Designing a minibinder for the helical face of a Lysinibacillus histidine kinase

The binder covers a long, mostly helical surface on a histidine kinase from Lysinibacillus. Leucines and other nonpolar side chains run along this surface, interspersed with aromatic rings and acidic groups.

The target sequence, which may be one domain of the protein: MKTSEYRLLEAQQAERVRMSYYLHDHVLQNLIFLARDLEELYDTEQSDKRLTAVWLKCLYDTQRDIRMLCDDLYPYIIDQAGLDAAEGTNRARVMVVQG

The starting binder, 78 residues long: MSKIRKRIAKIFARIIKLLTSILDFLKRQIDRSKDDDDDDDDDDDKKDLTTRIASLARKIARLIAKLRRYYDVLEKMA

Modelled complex:
Amino acid sequence: MKTSEYRLLEAQQAERVRMSYYLHDHVLQNLIFLARDLEELYDTEQSDKRLTAVWLKCLYDTQRDIRMLCDDLYPYIIDQAGLDAAEGTNRARVMVVQG
Amino acid sequence: MSKIRKRIAKIFARIIKLLTSILDFLKRQIDRSKDDDDDDDDDDDKKDLTTRIASLARKIARLIAKLRRYYDVLEKMA
Repeated sequence: MKTSEYRLLEAQQAERVRMSYYLHDHVLQNLIFLARDLEELYDTEQSDKRLTAVWLKCLYDTQRDIRMLCDDLYPYIIDQAGLDAAEGTNRARVMVVQG
Repeated sequence: MSKIRKRIAKIFARIIKLLTSILDFLKRQIDRSKDDDDDDDDDDDKKDLTTRIASLARKIARLIAKLRRYYDVLEKMA
């Protein structure tokens, strides 16, 4: 049981890591690029600033939700020598449990 | 696992709805330019703005297609 269960848990963890990187590298990155294009549109004097701001807010909120999902799939753990807890570190960072 | 699948579905639905709304708006701006534009090939400023809007619309249309494929890949992982 323990060896087979360990391999199943490893496979589930690897899939969660893969899913997290896929969300980050494809979905989130494309939304970041779109946000840049919309920010440039917002800065033009001819843009509808109110409508563009609504789009940007939704886009930023969606980016945040994706970052939170990525963190839930693969939590980053920062190994530290002191008692500097995760509260002092942004959760978006990669946290690695050192064995 | 079911919670992760539901969160992914909700995120993608919101993204697609947002992108579709932006795309529809940009298409209307392009259509308004066409109504004005048939007589005016010499206006570089209007042509430049219309070109930028058309480029953004194409990027968003391609992004919608990409996101549908990304969703299919993610669904198979979950």

The binder's first helix follows the target from Leu51 to Leu73, with binder Arg7 and Arg14 forming salt bridges to target Asp72 and Asp65. Its second helix covers the target from Glu15 to Gln46. All statements about binding here rest on computed assessments of predicted structures, not on measurements. Each new design is made from, and compared with, the best one so far, called the working design.

1. Computationally, the binder carrying Leu19Ser, Leu67Phe, Tyr70Phe and Leu74Gly binds far less favorably than the working design. In the second helix, Phe67 gains packing on target Leu23 and Val27, but Phe70 leaves His26 and Val27 for Met19. Gly74 has no side chain to replace the leucine's packing on target Met19, Tyr22 and Leu23, and Ser19 loses a light touch on target Leu34. The loss of nonpolar surface plausibly outweighs the gains.

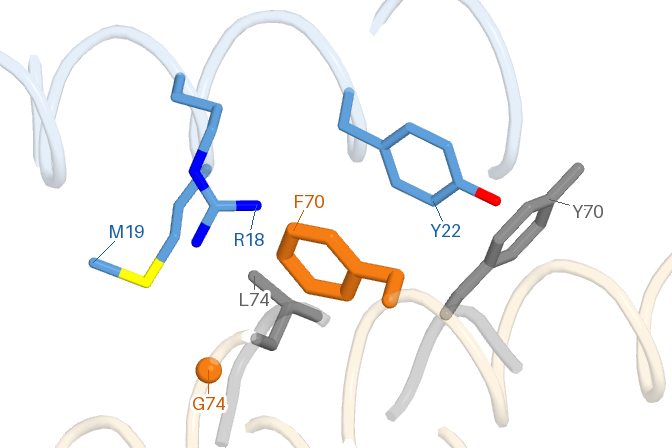
Tyr70Phe and Leu74Gly near target Arg18, Met19 and Tyr22, with the old binder laid onto the new pose, old side chains gray, new ones orange and target residues blue. Only one of the repeated predictions is pictured each time, with dashes for its possible hydrogen bonds; the text counts only contacts that most of the models share.

2. Carrying Ile8Leu, Phe12Asn, Leu63Phe and Lys66Pro, the binder is expected to attach much less firmly. Binder Phe12 and Leu63 originally rest on target Val27 and Asn30, but the variant cannot be placed reliably, so its contacts are unknown. Proline lacks the backbone hydrogen a helix needs, which makes Lys66Pro, within the second helix, one suspect.

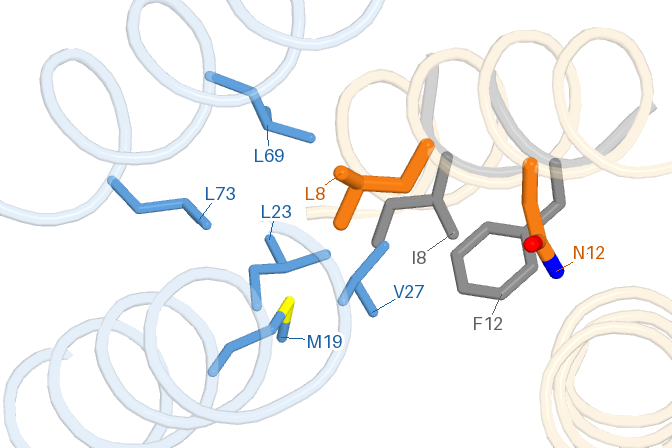
Ile8Leu and Phe12Asn laid onto the earlier pose, near target Met19, Leu23, Val27 and Leu69.

3. For predicted binding, the combination of Ile22Val, Phe25Leu, Leu56Asn and Leu67Ser is roughly inconsequential. The smaller Val22 and Leu25 still reach target Trp55 but release Leu38 and Leu51. Asn56 only grazes the target, while Ser67 meets target Tyr22. The binder shifts, losing the salt bridge from its Lys59 to target Asp37 and gaining a hydrogen bond from its Ser21 to target Trp55. Such exchanges may cancel out, and the starting sequence remains the working design.

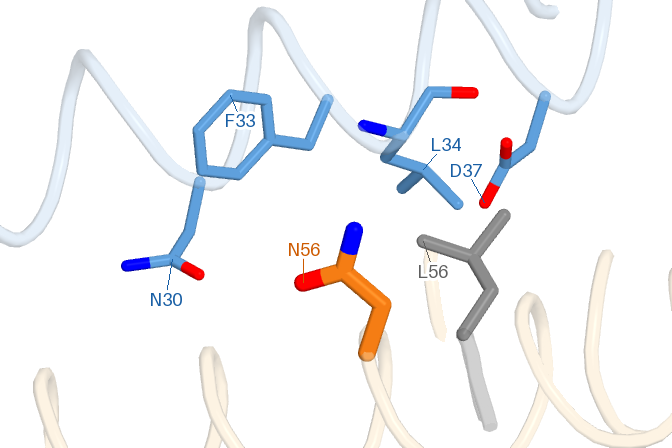
Leu56Asn near target Asn30, Phe33, Leu34 and Asp37, with the old binder laid onto the new pose.

4. The likely effect of Ile22Trp, Leu56Val and Tyr70Phe is much weaker predicted binding. No dependable arrangement of the complex emerges. Binder Ile22 normally fits against target Leu38 and Trp55, where tryptophan may be too bulky, and valine offers less reach than Leu56 toward target Asp37. These effects cannot be separated.

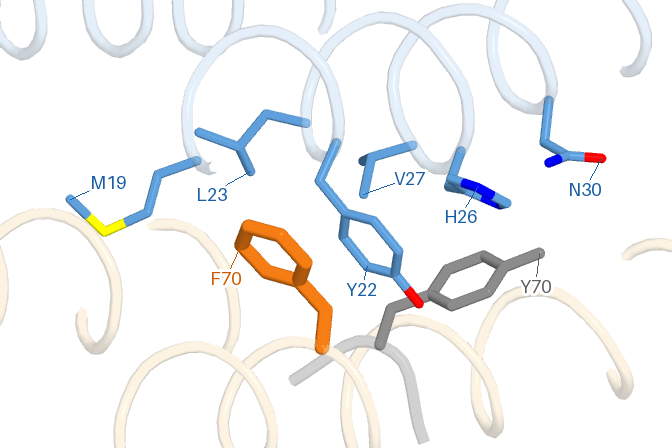
Tyr70Phe with target Met19, Tyr22, Leu23, His26 and Val27.

5. With Arg14Met, Leu18Lys, Ile22Ser and Tyr70Trp, the modelled affinity probably sinks far below that of the working design. The new placement is uncertain, but the old contacts suggest reasons. Methionine cannot keep Arg14's salt bridge to target Asp65, and lysine brings a charge to where Leu18 lies against target Trp55, Cys58 and Leu59. Ser22 removes more nonpolar surface from the same helix.

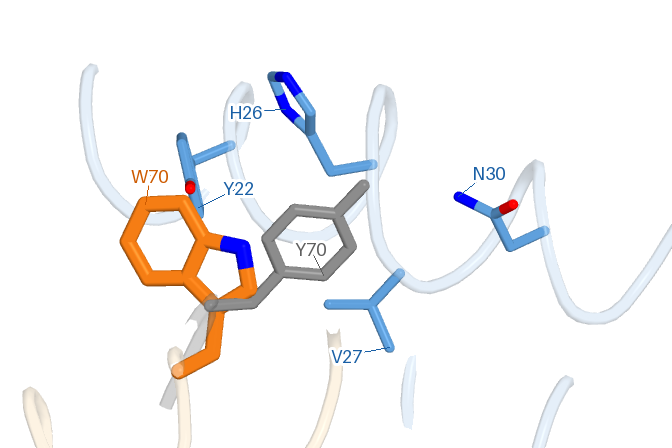
Tyr70Trp laid onto the earlier pose, near target Tyr22, His26, Val27 and Asn30.

6. What Ile22Phe, Leu49Phe, Arg52Lys and Lys59Ile do, basically, is reduce predicted binding sharply. The variant finds no convincing position. Rings replace the aliphatic side chains beside target Trp55 and Gln46, and isoleucine cannot pair with target Asp37 as Lys59 does. Crowding and the lost charge could both contribute, although design 3 gives up that salt bridge at no net cost.

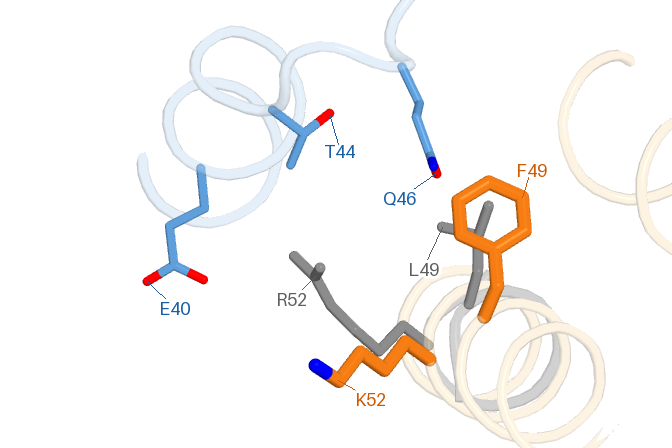
Leu49Phe and Arg52Lys laid onto the earlier pose, near target Glu40, Thr44 and Gln46.

7. Computationally, the binder carrying Arg14Lys, Ile22Leu, Phe25Leu and Tyr70Leu binds very unfavorably compared with the working design. It sits differently on the target: Lys14, Leu25 and Leu70 make no lasting contact, and Leu22 only brushes target Thr62. The original grip of these positions on target Asp65, Trp55 and Tyr22 is gone. Mutations that look modest can apparently add up to a poor match in shape.

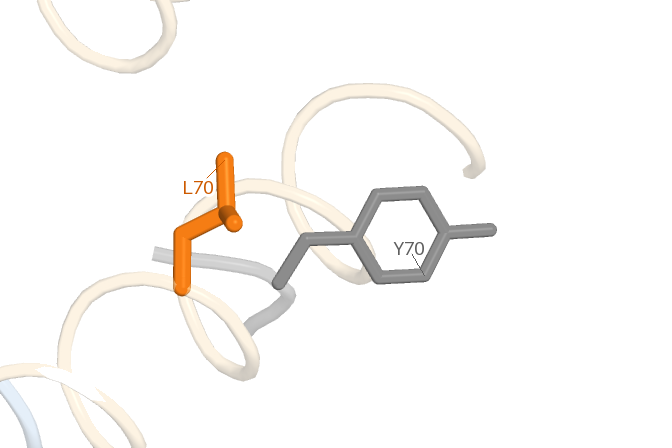
Tyr70Leu, with the old binder laid onto the new pose and no target residue close enough to draw.

8. Carrying Ser2Lys, Tyr70Phe and Val73Lys, the binder is predicted to attach far less firmly. Ser2 has no stable contact to lose, whereas binder Tyr70 and Val73 both lean on target Tyr22. A charged lysine may suit that spot less well than valine, but the complex is too uncertain to confirm this.

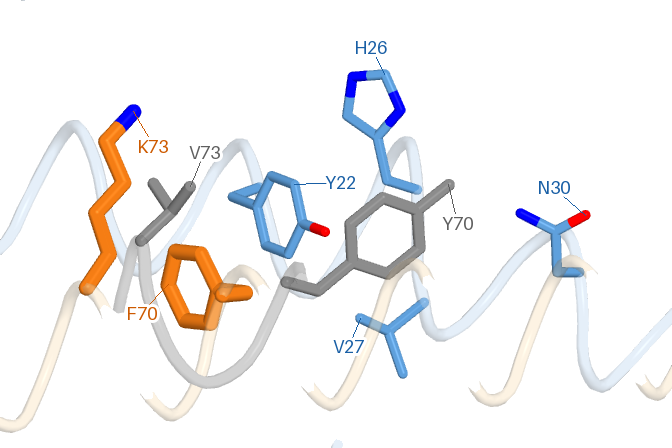
Tyr70Phe and Val73Lys near target Tyr22, His26, Val27 and Asn30.

9. For computed binding, the set Ile4Tyr, Arg7Phe and Ile22Asn is very harmful. All three alter contacts of the first helix: Ile4 with target Leu73, Arg7 with target Leu69 and Asp72, and Ile22 with target Leu38 and Trp55. No trustworthy pose results. Losing a salt bridge and setting a polar amide against nonpolar partners are both reasonable explanations.

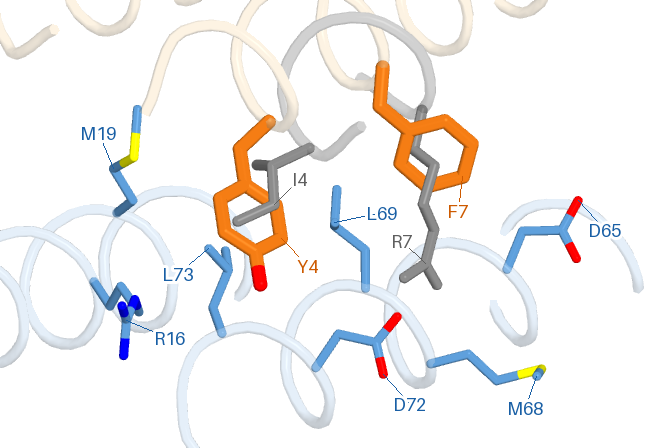
Ile4Tyr and Arg7Phe near target Met19, Leu69, Asp72 and Leu73.

10. The expected effect of Arg14Lys, Leu56Met, Tyr70Phe and Val73Lys is that binding gets much weaker. Again the new contacts cannot be established. Lysine keeps the charge of binder Arg14 but lacks its branched tip, which may help it engage target Thr62 and Asp65 together. The pair Tyr70Phe and Val73Lys also recurs from design 8, which raises suspicion without isolating a cause.

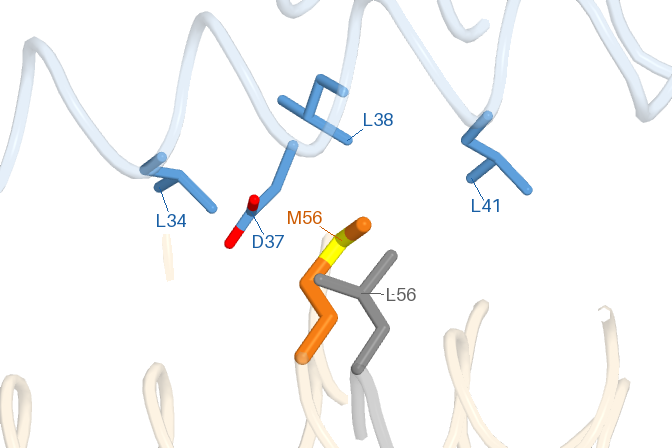
Leu56Met with target Leu34, Asp37, Leu38 and Leu41.

11. With Phe12Val, Arg52Phe and Leu56Met, the predicted affinity probably rises above that of the working design. In the second helix, Arg52 only skims target Glu40 and Thr44, whereas Phe52 lies against Asp37, Glu40 and Leu41. Leu56 rests on target Asp37, while the longer, flexible Met56 also reaches Leu34, Leu38 and Leu41. Val12 gives up target Val27, but nearby binder Ile8 gains target Met19 and Leu23. Better coverage of the target's leucines plausibly explains the gain, though the mutations share the credit. This becomes the working design.

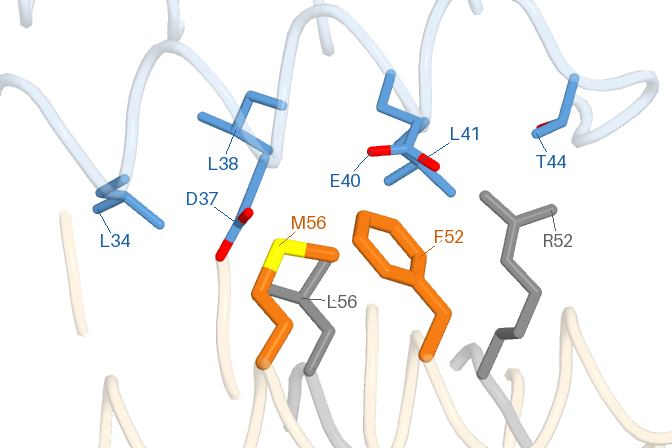
Leu56Met and Arg52Phe with target Leu34, Asp37, Leu38, Glu40 and Leu41.

12. What Gln29Met, Arg32Pro, Ile53Leu and Ile60Tyr do, basically, is leave predicted binding as it is. Met29 settles against target Gln46, position 32 stays out of contact, and Leu53 keeps target Leu41. Tyr60 preserves the packing on target Leu34 and adds a hydrogen bond to its backbone. The extra contacts bring no evident benefit, and the mutations are not kept.

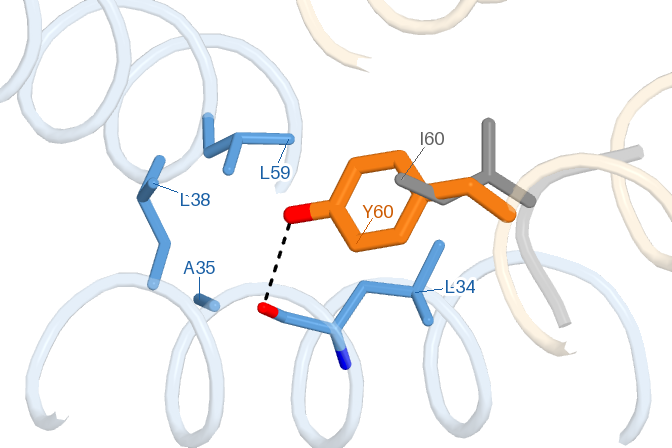
Ile60Tyr near target Leu34, Ala35, Leu38 and Leu59.

13. Computationally, the binder carrying Lys27Ile, Ile60Thr and Tyr70Phe binds less favorably than the working design. Position 27 makes no steady contact in either form. The smaller, more polar Thr60 nearly lets go of target Leu34, while Phe70 keeps target Tyr22 and adds Leu23. With packing also gained along the first helix, the contacts do not clearly explain the decline.

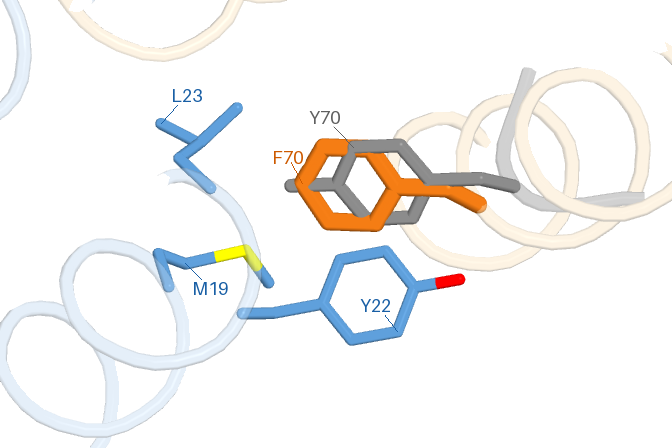
Tyr70Phe beside target Met19, Tyr22 and Leu23.

14. Carrying Arg7Ser, Ile8Thr, Ile11Tyr and Leu67Arg, the binder is expected to hold the target much less firmly. Its position is unresolved. Serine cannot replace Arg7's salt bridge to target Asp72, threonine adds polarity where Ile8 meets target Met19, Leu23 and Leu69, and arginine adds charge where Leu67 meets target Val27. Any of these could contribute.

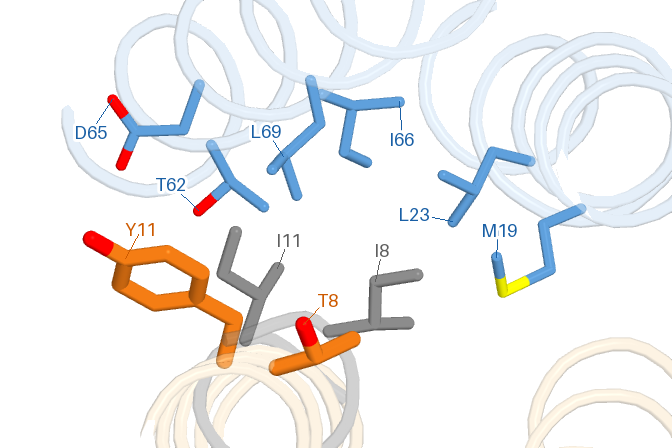
Ile8Thr and Ile11Tyr laid onto the earlier pose, near target Met19, Leu23, Asp65, Ile66 and Leu69.

15. For modelled binding, the combination of Met1Lys, Ile8Phe, Ile15Met and Phe52Trp is strongly harmful. Lys1 retains only a faint contact with target Arg16, whose like charge may repel it. Phe8 loses target Leu23, Met15 loses target Leu31, and Trp52 loses target Glu40. Binder Ile22 also parts from target Leu38. Larger or longer side chains seem here to disturb the fit.

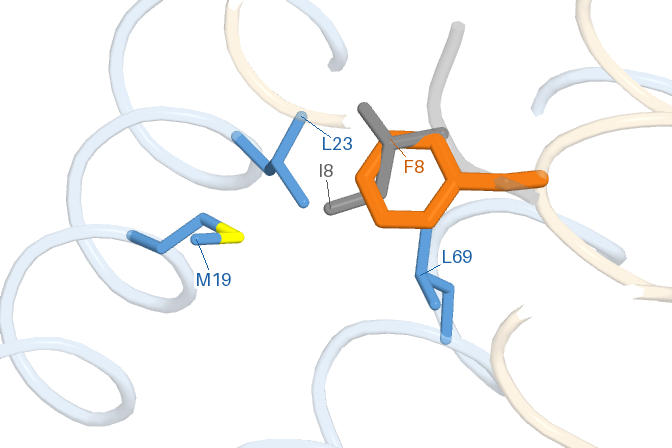
Ile8Phe with target Met19, Leu23 and Leu69.

16. The likely effect of Met1Asp, Arg5Phe, Phe25Tyr and Tyr70Phe is stronger predicted binding. At the binder's tip, Asp1 replaces methionine's packing with a salt bridge to target Arg16. Phe5 trades a salt bridge with target Glu15 for packing on Glu15 and Met19. Tyr25 keeps target Asp48 and Trp55, adds Leu51, and hydrogen bonds to the Asp48 backbone, as its new hydroxyl allows. Phe70 extends from target Tyr22 to Met19, Leu23 and Val27. Since Tyr70Phe also appears in poorer designs, its value may depend on the surrounding sequence. All four mutations enter the working design.

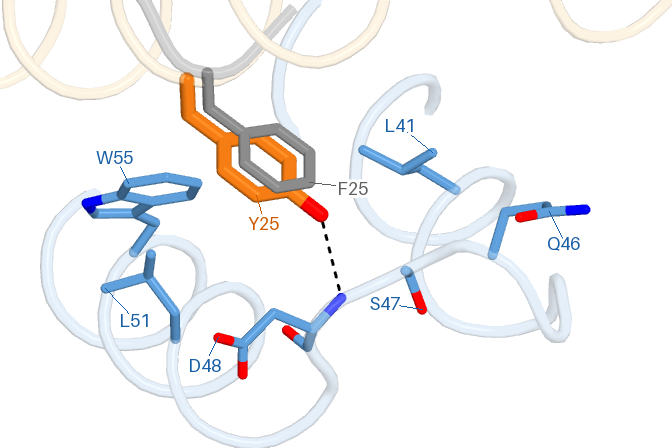
Phe25Tyr near target Gln46, Ser47, Asp48, Leu51 and Trp55.

17. With Arg7Lys, Tyr25Met, Lys66Phe and Phe70Met, the computed affinity probably falls far below that of the working design. No reliable complex is obtained. Methionine supplies neither Tyr25's hydroxyl for target Asp48 nor the flat ring that Phe70 lays against the patch around target Tyr22. These losses may matter, though the other two mutations cannot be excluded.

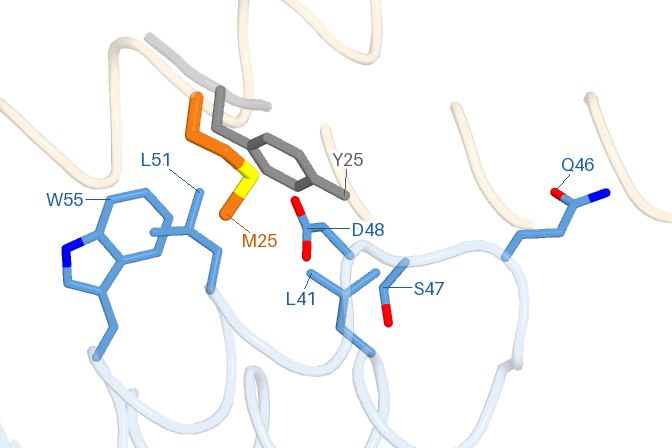
Tyr25Met near target Leu41, Asp48, Leu51 and Trp55.

18. What Ile8Val, Ile11Leu and Ile60Thr do, in essence, is leave expected binding unchanged. Val8 keeps target Leu23 and Leu69 and exchanges Leu73 for Met19. Leu11 adds target Asp65 and Ile66, perhaps offsetting Thr60's looser hold on target Leu34. Ile60Thr, also present in design 13, is therefore tolerable in some settings. The working design stays.

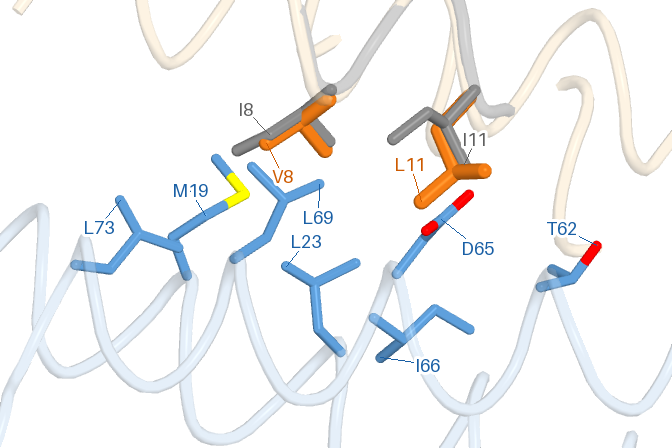
Ile8Val and Ile11Leu with target Met19, Leu23, Asp65, Ile66 and Leu69.

19. Computationally, the binder carrying Ile11Leu, Gln29Leu and Asp31Ala binds comparably to the working design. Leu11 again spreads from target Leu69 to Asp65 and Ile66, Leu29 newly reaches target Leu41, and position 31 remains out of contact. The contacts do not reveal why the added packing brings no gain, and these mutations are not carried forward.

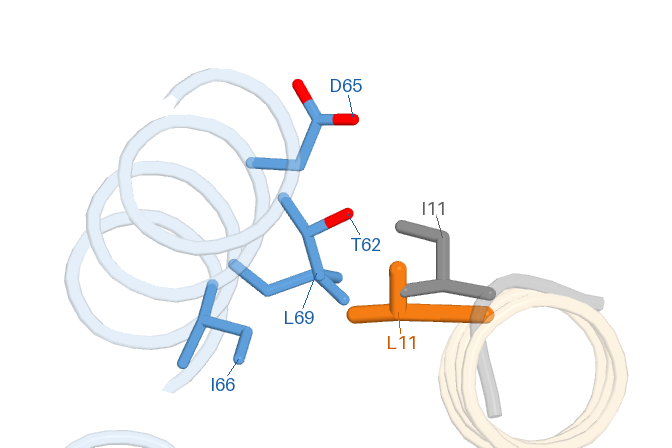
Ile11Leu with target Thr62, Asp65, Ile66 and Leu69.

The best design overall is design 16, which carries Met1Asp, Arg5Phe, Phe12Val, Phe25Tyr, Arg52Phe, Leu56Met and Tyr70Phe. It is predicted to bind far better than the starting binder, and its interface is modelled with confidence.

Its sequence: DSKIFKRIAKIVARIIKLLTSILDYLKRQIDRSKDDDDDDDDDDDKKDLTTFIASMARKIARLIAKLRRFYDVLEKMA

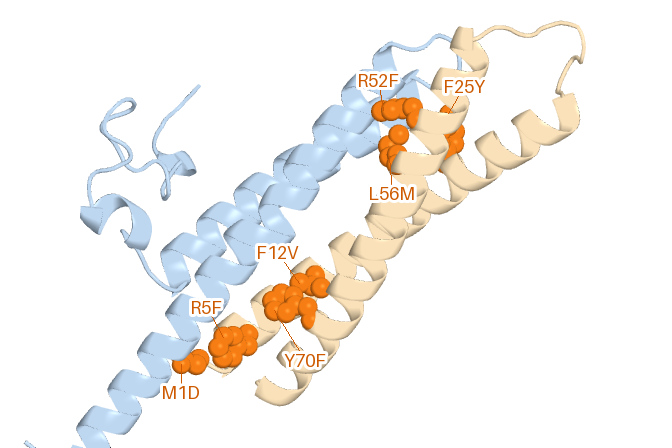
The whole final complex, with the target pale blue, the binder pale orange and side chains that differ from the start as orange spheres.

The predictions favor a continuous nonpolar face on both binder helices. On the first, Phe5 covers target Met19, and aliphatic side chains at 4, 8, 11, 15, 18 and 22 follow the target from Leu73 to Trp55. On the second, Phe52 and Met56 cover the stretch from target Leu34 to Leu41, supported by Ile53 and Ile60, while Leu67, Phe70, Leu74 and Met77 cover the stretch from target Glu15 to Val27. The favored polar groups have specific partners: binder Asp1 with target Arg16, binder Arg7 with target Asp72, binder Lys59 with target Asp37, and binder Tyr25 with the backbone of target Asp48.

Because the mutations come in groups, the warnings apply to combinations. The predictions disfavor those that put polar or charged side chains at binder positions 8, 18, 22 or 73, large rings at 8 or 22, or proline or glycine in the second helix, and those that replace Arg7 or remove the ring at 70. Modest aliphatic exchanges at 8, 11 and 53 can be tolerated, but added contacts alone do not ensure stronger predicted binding.